# Side-chain swaps in a minibinder against a bacterial GIY-YIG domain-containing protein

The starting design is a helical minibinder of 80 residues, modelled against a bacterial GIY-YIG domain-containing protein.

Starting design: SEEEEARERLKDEITNLLVKAYDVFLDLKEAKEGPEEYLREIRRILREAEEALRRGKMPREYPDGKEDIREMVERWLESQ

Target: MWHVYILKTKNGKLYTGITKDLTRRMRQHNSGNGGRFTRAFGFKKLLYSEIQPTRSHALKRESQIKTWPRNKKLTLVSKSPHPRKNS

Here is the predicted structure of the unmutated complex.
């Protein structure tokens, strides 16, 4: 199982990615191990996640989401079953 | 300014591509099989970042300590 997720960075930017372990990946994004690139990318909030059956399906979904304008990504976030909603 | 906003968007695009390459590298470190697929993907992402720099026509401008995005990409590649 693979997760497709959308993060909000400290600078308010949206990042889309995939992972097999969402909790571990969020921790890795917060660690700053990538040097000055990841210091600028600092994680603020996980906004959205969904499950895909394979890495190939997750990659296709990730690519689709990445083509969307910011407001369309935020529309998807607002339909999320996550307990935390921004309204 | 519009030029300043375009430059920031390009920097964000490059940063996002590098973070994605790092994400794939993390997957590679945990993979039991098929490291070649992950390596090909990392190389593809890094080539995409270089192409974005060329298409963006980003000036090599470093006011007040900002770094050259192209040099950042190259240093990151060398450190991996």
């Amino acid at each position: 199982m693979w997760h497709v997720y959308i993060l909000k960075t400290k600078n308010g930017k949206l990042y889309t990615g995939i992972t097999k372990d969402l909790t571990r990946r969020m921790r890795q994004h917060n660690s700053g191990n990538g040097g000055r690139f990841t210091r600028a990318f600092g994680f603020k909030k996980l906004l959205y996640s969904e499950i895909q059956p394979t890495r190939s399906h997750a990659l296709k979904r990730e690519s689709q989401i990445k083509t969307w304008p910011r407001n369309k990504k935020l529309t998807l976030v607002s339909k999320s079953p996550h307990p935390r909603k921004n309204s | 300014s519009e030029e300043e906003e375009a430059r920031e968007r390009l920097k964000d695009e490059i940063t996002n591509l590098l973070v994605k390459a790092y994400d794939v590298f993390l997957d590679l470190k945990e993979a039991k099989e098929g490291p070649e697929e992950y390596l090909r993907e990392i190389r593809r992402i890094l080539r995409e970042a270089e192409e974005a720099l060329r298409r963006g026509k980003m000036p090599r401008e470093y006011p007040d300590g900002k770094e050259d995005i192209r040099e950042m990409v190259e240093r990151w590649l060398e450190s991996q």

All structures and binding effects here are computed predictions, not measurements.

The binder's first helix supplies most of the interface. Its Leu18 and Val19 meet an aromatic patch formed by target Tyr15, Phe37 and Phe41, while its Asp23, Asp27 and Glu30 pair with target arginines. The second helix reaches target Arg55, and the third touches target Arg36 and Phe37. Each round alters the binder and is compared with the reference, the best design so far.

## Round 1: Leu26→Pro

Briefly, what does Leu26→Pro do to predicted binding? It impairs it.

Leu26, in the first helix, rests against target Arg25 and Gln28. With proline, no reliable pose emerges, plausibly because proline lacks the backbone NH that a helix needs for hydrogen bonding. Leucine stays.

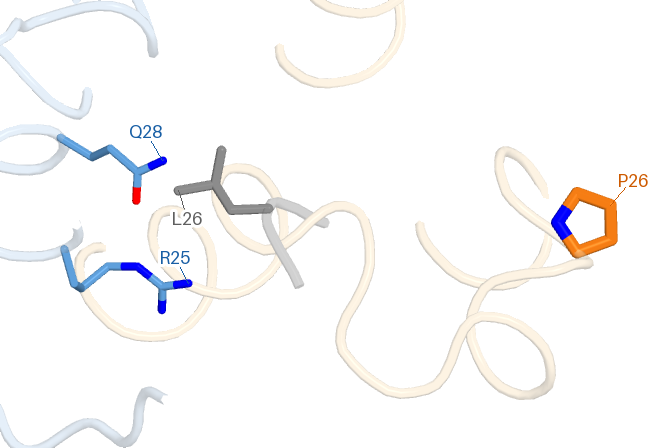
Leu26→Pro laid onto the earlier pose, with the old side chain gray, the new one orange, and target Arg25 and Gln28 blue. Each close-up shows one of several predicted models, with close polar atoms joined by dashes; only those that persist from model to model count as bonds in the text.

## Round 2: Asn16→Gln

Does the Asn16→Gln variant show enhanced predicted affinity over the reference? Yes, greatly enhanced.

Asn16, in the first helix, lies against target Tyr15, whereas glutamine only brushes target Lys13, Leu14 and Tyr15. Its extra methylene may position the amide more comfortably, though such light contacts do not explain so large a gain. This variant becomes the reference.

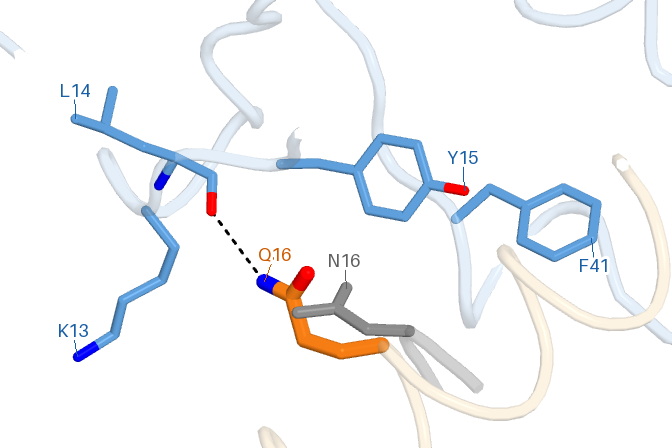
Asn16→Gln beside target Lys13, Leu14, Tyr15 and Phe41.

## Round 3: Glu30→His

Is the effect of Glu30→His on modelled affinity enhancing, neutral or detrimental? Strongly detrimental.

Glu30, late in the first helix, forms salt bridges with target Arg24 and Arg25. Histidine still touches target Arg24 and hydrogen-bonds to target Gln28, but the bridges vanish. A mostly neutral ring seems a poor substitute for a carboxylate beside these arginines. Glutamate is kept.

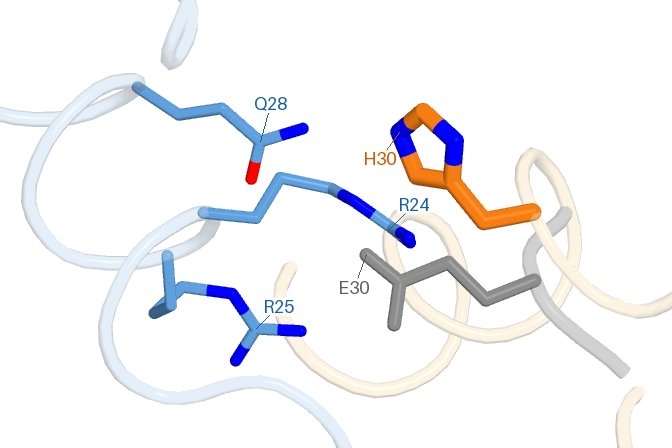
Glu30→His with target Arg24, Arg25 and Gln28.

## Round 4: Leu26→Trp/Glu37→Ile

Is predicted binding gained or reduced with Leu26→Trp/Glu37→Ile? Reduced.

Tryptophan keeps leucine's contact with target Gln28 but not with target Arg25. Binder Asp23 gains packing and a backbone hydrogen bond with that arginine, while binder Tyr22 leaves target Gly34. Position 37, in the second helix, grazes target Arg55 either way. The indole may be too bulky, but neither swap is tested alone, and both are dropped.

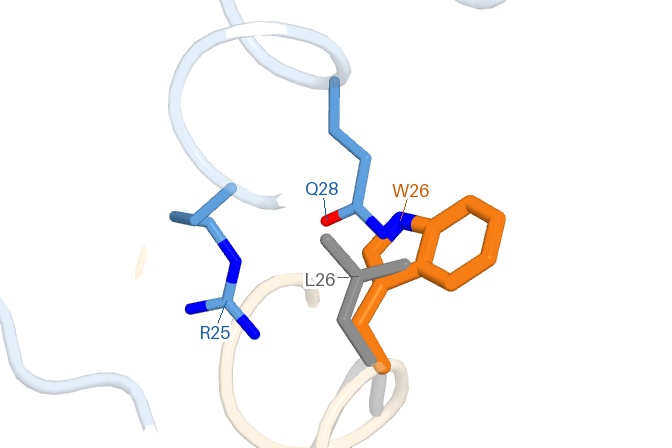
Leu26→Trp near target Arg25 and Gln28.

## Round 5: Asp23→Ile

In brief, how does Asp23→Ile affect computed binding? It impairs it severely.

Asp23, in the first helix, hydrogen-bonds to target Tyr5, Tyr15 and His29 and pairs with target Arg25. Isoleucine can supply none of these polar interactions, which probably explains why the variant cannot be placed with confidence. Aspartate remains.

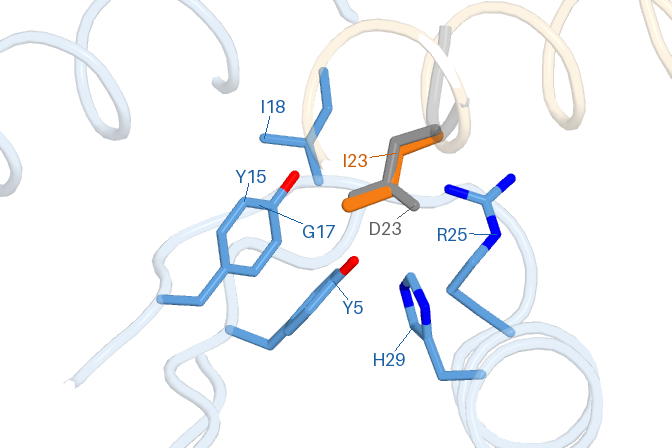
Asp23→Ile laid onto the earlier pose, among target Tyr5, Tyr15, Arg25 and His29.

## Round 6: Gln16→Leu

Is Gln16→Leu expected to enhance affinity over the reference? No, it is expected to diminish it greatly.

Where glutamine makes only glancing contacts, leucine settles against target Tyr15 and Phe41, and the binder shifts. The added hydrophobic contact may come at the expense of the wider fit. Glutamine is retained.

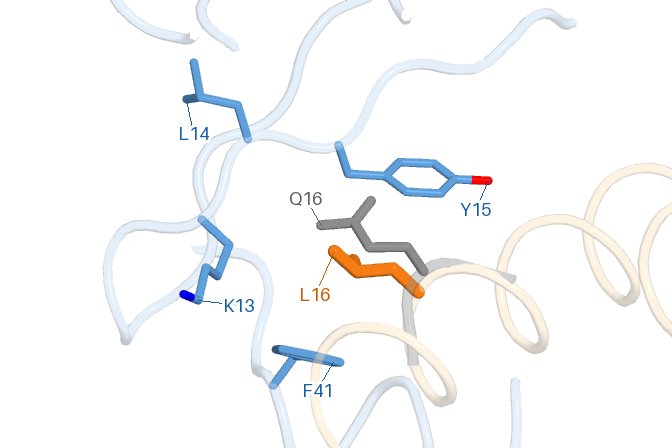
Gln16→Leu with target Lys13, Leu14, Tyr15 and Phe41.

## Round 7: Val19→Ser

How is Val19→Ser classified for predicted affinity: enhancing, neutral or detrimental? About neutral.

Like valine, serine at this first-helix position sits against target Tyr15 and Phe41, and its backbone adds a hydrogen bond to that tyrosine. The preserved contacts may be why a smaller, polar residue is tolerated. The reference keeps valine.

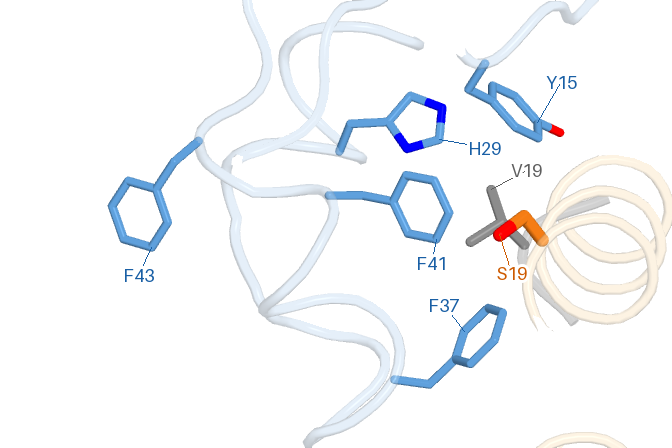
Val19→Ser amid target Tyr15, His29, Phe37, Phe41 and Phe43.

## Round 8: Glu30→Gly/Tyr38→Trp

Is modelled binding gained or reduced with Glu30→Gly/Tyr38→Trp? Sharply reduced.

In the reference, Glu30 pairs with target Arg24 and Arg25, and Tyr38 of the second helix leans on target Arg55. The variant has no dependable pose. Glycine removes the charge and may loosen the helix, though tryptophan could also contribute. Neither swap is kept.

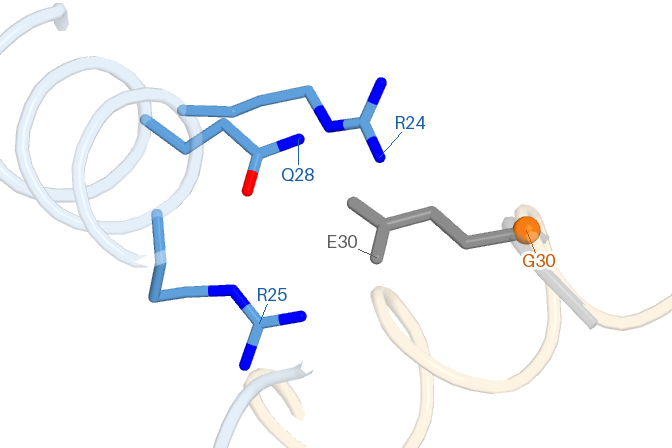
Glu30→Gly laid onto the earlier pose, near target Arg24, Arg25 and Gln28.

## Round 9: Gln16→Ile

In short, what does Gln16→Ile mean for predicted binding? It impairs it greatly.

Of glutamine's light contacts, isoleucine retains only the one with target Tyr15, and binder Leu26 loses its packing against target Gln28. With leucine and asparagine also trailing glutamine, the position appears to favor polarity combined with reach. The reference stands.

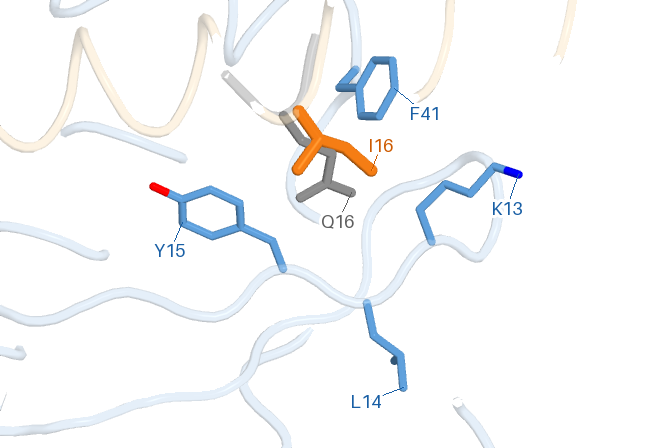
Gln16→Ile beside target Lys13, Leu14, Tyr15 and Phe41.

## Round 10: Asp27→Pro/Met72→Trp

Does Asp27→Pro/Met72→Trp show enhanced computed affinity over the reference? No, much diminished.

Asp27, in the first helix, touches target Trp2 and forms salt bridges with target Arg25 and Arg55. Met72, in the third, just reaches target Phe37. No trustworthy pose survives the swaps. Trading an acid for a helix breaker is a likely cause, but tryptophan's share is unknown. Both are discarded.

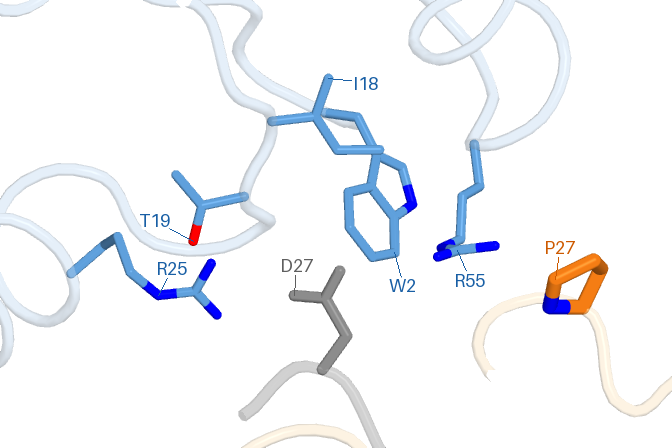
Asp27→Pro laid onto the earlier pose, with target Trp2, Arg25 and Arg55.

## Round 11: Pro63→Phe/Asp64→Glu

Is Pro63→Phe/Asp64→Glu enhancing, neutral or detrimental to predicted affinity? Enhancing.

Neither original third-helix residue contacts the target consistently, nor does the new phenylalanine. The longer Glu64 reaches target Arg36 for a salt bridge, and binder Lys20 gains packing against target Glu62. Removing proline might also steady the helix, so neither swap can take sole credit. Both enter the reference.

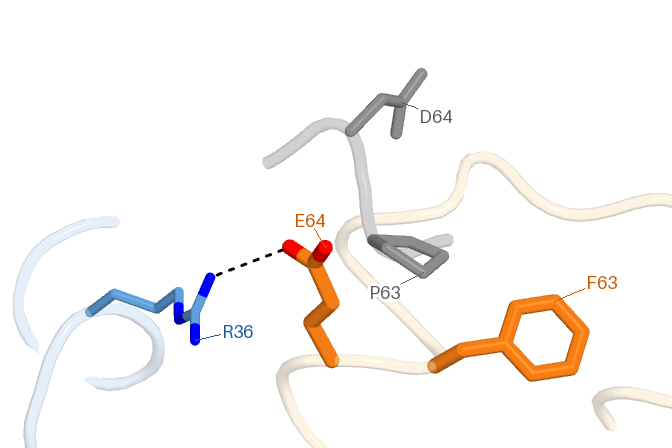
Pro63→Phe/Asp64→Glu near target Arg36, with the old binder laid onto the new pose.

## Round 12: Glu64→Gln/Asp68→Glu

Is computed binding gained or reduced with Glu64→Gln/Asp68→Glu? Neither; it is about unchanged.

Gln64 gives up the salt bridge to target Arg36. One turn along, Glu68 keeps aspartate's bridge to that arginine and adds a hydrogen bond to its backbone, while binder Val19 loses contact with target Phe37. These changes may cancel, or each may matter little. The reference is unaltered.

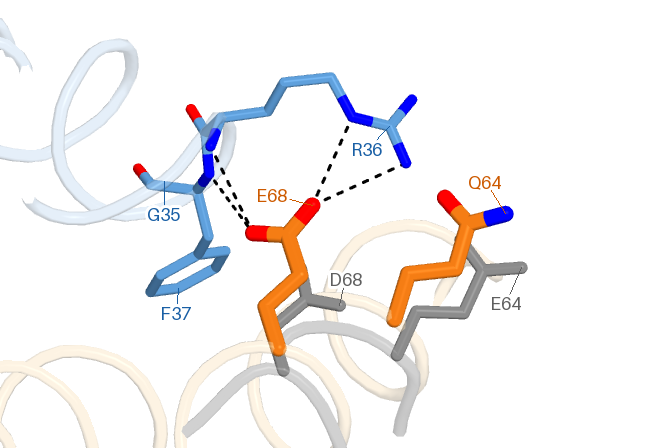
Glu64→Gln/Asp68→Glu with target Gly35, Arg36 and Phe37.

## Round 13: Lys20→Ile

Briefly, how does modelled binding respond to Lys20→Ile? It is severely impaired.

Lys20, in the first helix, lies along target Glu62 and forms a salt bridge with it. With isoleucine the pose becomes uncertain, suggesting that this acidic spot needs a long, positive partner. Lysine stays.

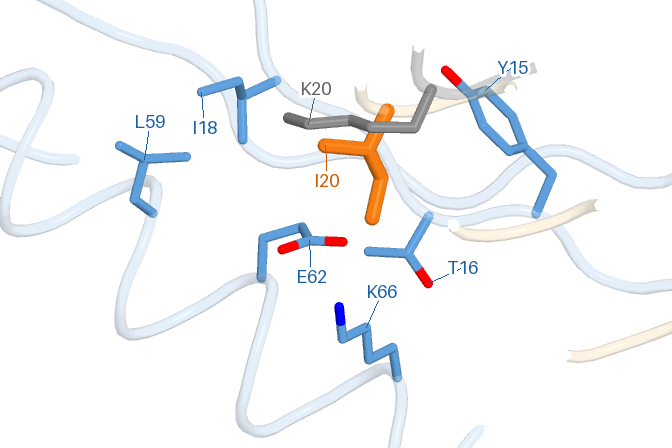
Lys20→Ile among target Tyr15, Leu59, Glu62 and Lys66.

## Round 14: Glu64→Tyr

Does Glu64→Tyr enhance predicted affinity over the reference? No, it is comparable.

Tyrosine merely skims target Arg36, with no salt bridge. Binder Gln16 loses a hydrogen bond to the backbone of target Leu14, and binder Val19 and Lys20 lose packing against target Phe37 and Glu62, respectively. The bridge from position 64 thus looks dispensable, a reason not to credit it with the gain in round 11. Glutamate remains.

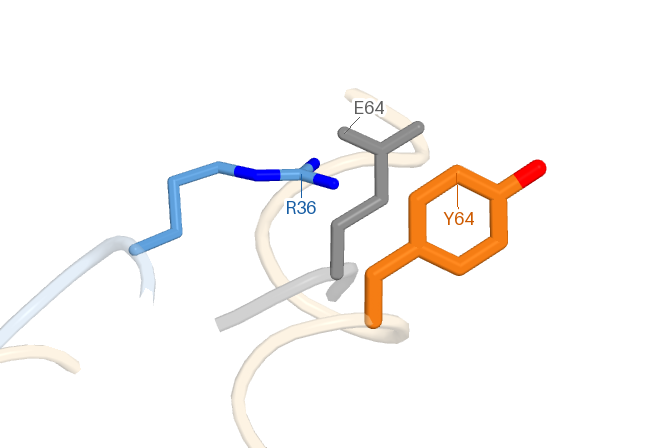
Glu64→Tyr beside target Arg36.

## Round 15: Glu41→Trp

Is the computed effect of Glu41→Trp on affinity enhancing, neutral or detrimental? Highly detrimental.

Glu41, in the second helix, pairs with target Arg55, whereas tryptophan hardly reaches target Arg55 and Leu59. Binder Lys20, Tyr22 and Asp27 also lose packing, although binder Asp12 gains a salt bridge to target Lys13. Lost charge and added bulk may both matter. The swap is dropped.

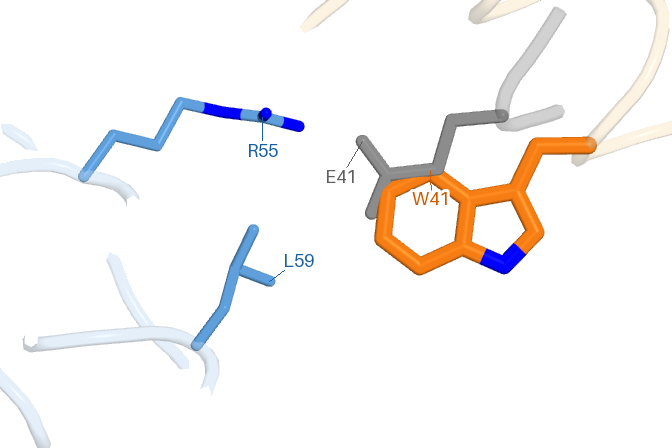
Glu41→Trp with target Arg55 and Leu59.

## Round 16: Gly65→Ala

Is predicted binding gained or reduced with Gly65→Ala? Gained, by a large margin.

Gly65, in the third helix, scarcely meets target Phe37, while alanine nestles against target Phe37 and Phe41. The pose shifts, and binder Glu8, Lys11 and Asp12 engage target Lys13. In exchange, binder Gln16 loses its bond to target Leu14, and binder Leu18 and Lys20 lose some packing. The methyl group probably fills a hydrophobic gap and may stabilize the helix. This variant becomes the reference.

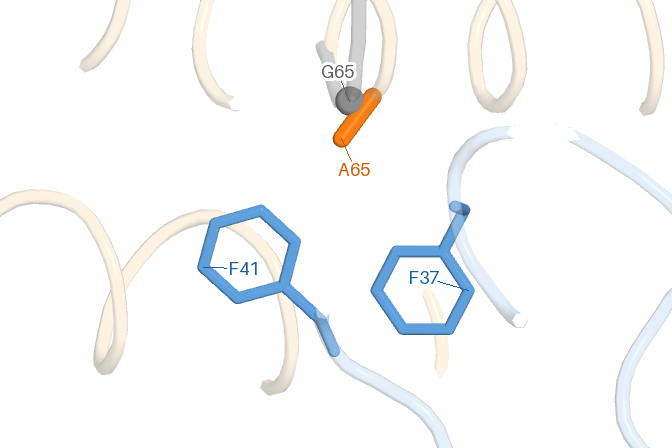
Gly65→Ala by target Phe37 and Phe41, with the old binder laid onto the new pose.

## Round 17: Lys11→Asp

In brief, what does Lys11→Asp do to modelled binding? It has essentially no effect.

Lys11, in the first helix, rests against target Lys13. Aspartate forms a salt bridge there, but binder Glu8 and Asp12 lose theirs, so the pairing seems simply to move. Binder Val19 gains contact with target Phe41 as binder Glu61 leaves target Ala40. The reference keeps lysine.

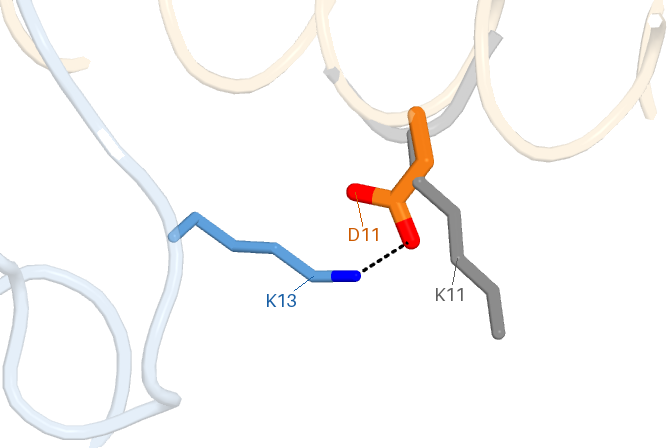
Lys11→Asp next to target Lys13.

## Round 18: Lys11→Arg

Does the Lys11→Arg variant show enhanced predicted affinity over the reference? No, comparable.

In place of lysine's packing, arginine holds a like charge near target Lys13. Since lysine, aspartate and arginine fare alike, charge at this position appears unimportant. The swap is not adopted.

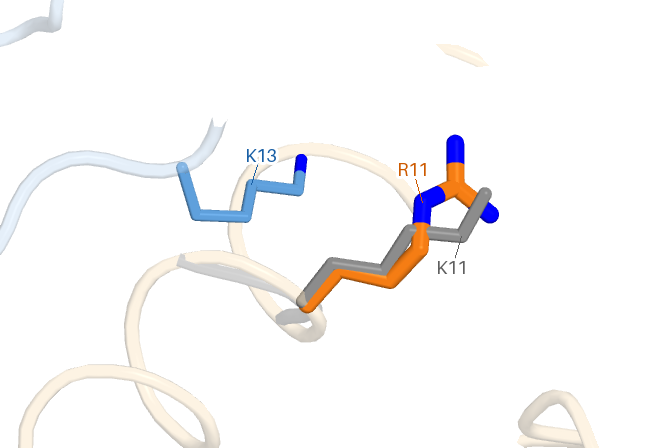
Lys11→Arg next to target Lys13.

## The final design

The best design overall comes from round 16. It carries Asn16→Gln/Pro63→Phe/Asp64→Glu/Gly65→Ala and is predicted to bind far better than the start, with a confidently modelled interface.

Final design: SEEEEARERLKDEITQLLVKAYDVFLDLKEAKEGPEEYLREIRRILREAEEALRRGKMPREYFEAKEDIREMVERWLESQ

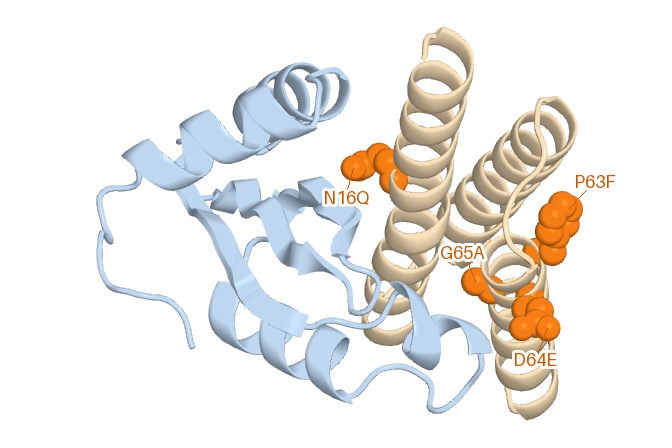
The final complex, with the target pale blue, the binder pale orange, and side chains that differ from the start as orange spheres.

## What this target wants from a binder

The predictions favor acids facing the target's cluster of arginines. Binder Asp23 pairs with target Arg25 while bonding to target Tyr5, Tyr15 and His29, and binder Glu30 pairs with target Arg24 and Arg25. Binder Asp27 joins them, though it is never tested alone. Binder Glu41 is also worth keeping, even though its bridge to target Arg55 is not among the final contacts. Opposite target Glu62, the preference is for a positive residue, binder Lys20.

Around the aromatic patch, modest changes do best. Binder position 65 favors alanine over glycine against target Phe37 and Phe41. Binder position 16 favors glutamine, which in the final model touches target Tyr15 and Lys66 and hydrogen-bonds to the backbone of target Thr16. Binder Phe63 and Glu64 are favored as a pair, and binder positions 11, 19 and 64 tolerate the alternatives tried.

The predictions argue against proline within the first helix, leucine or isoleucine at binder position 16, and giving up the charges at binder positions 20, 23, 30 and 41.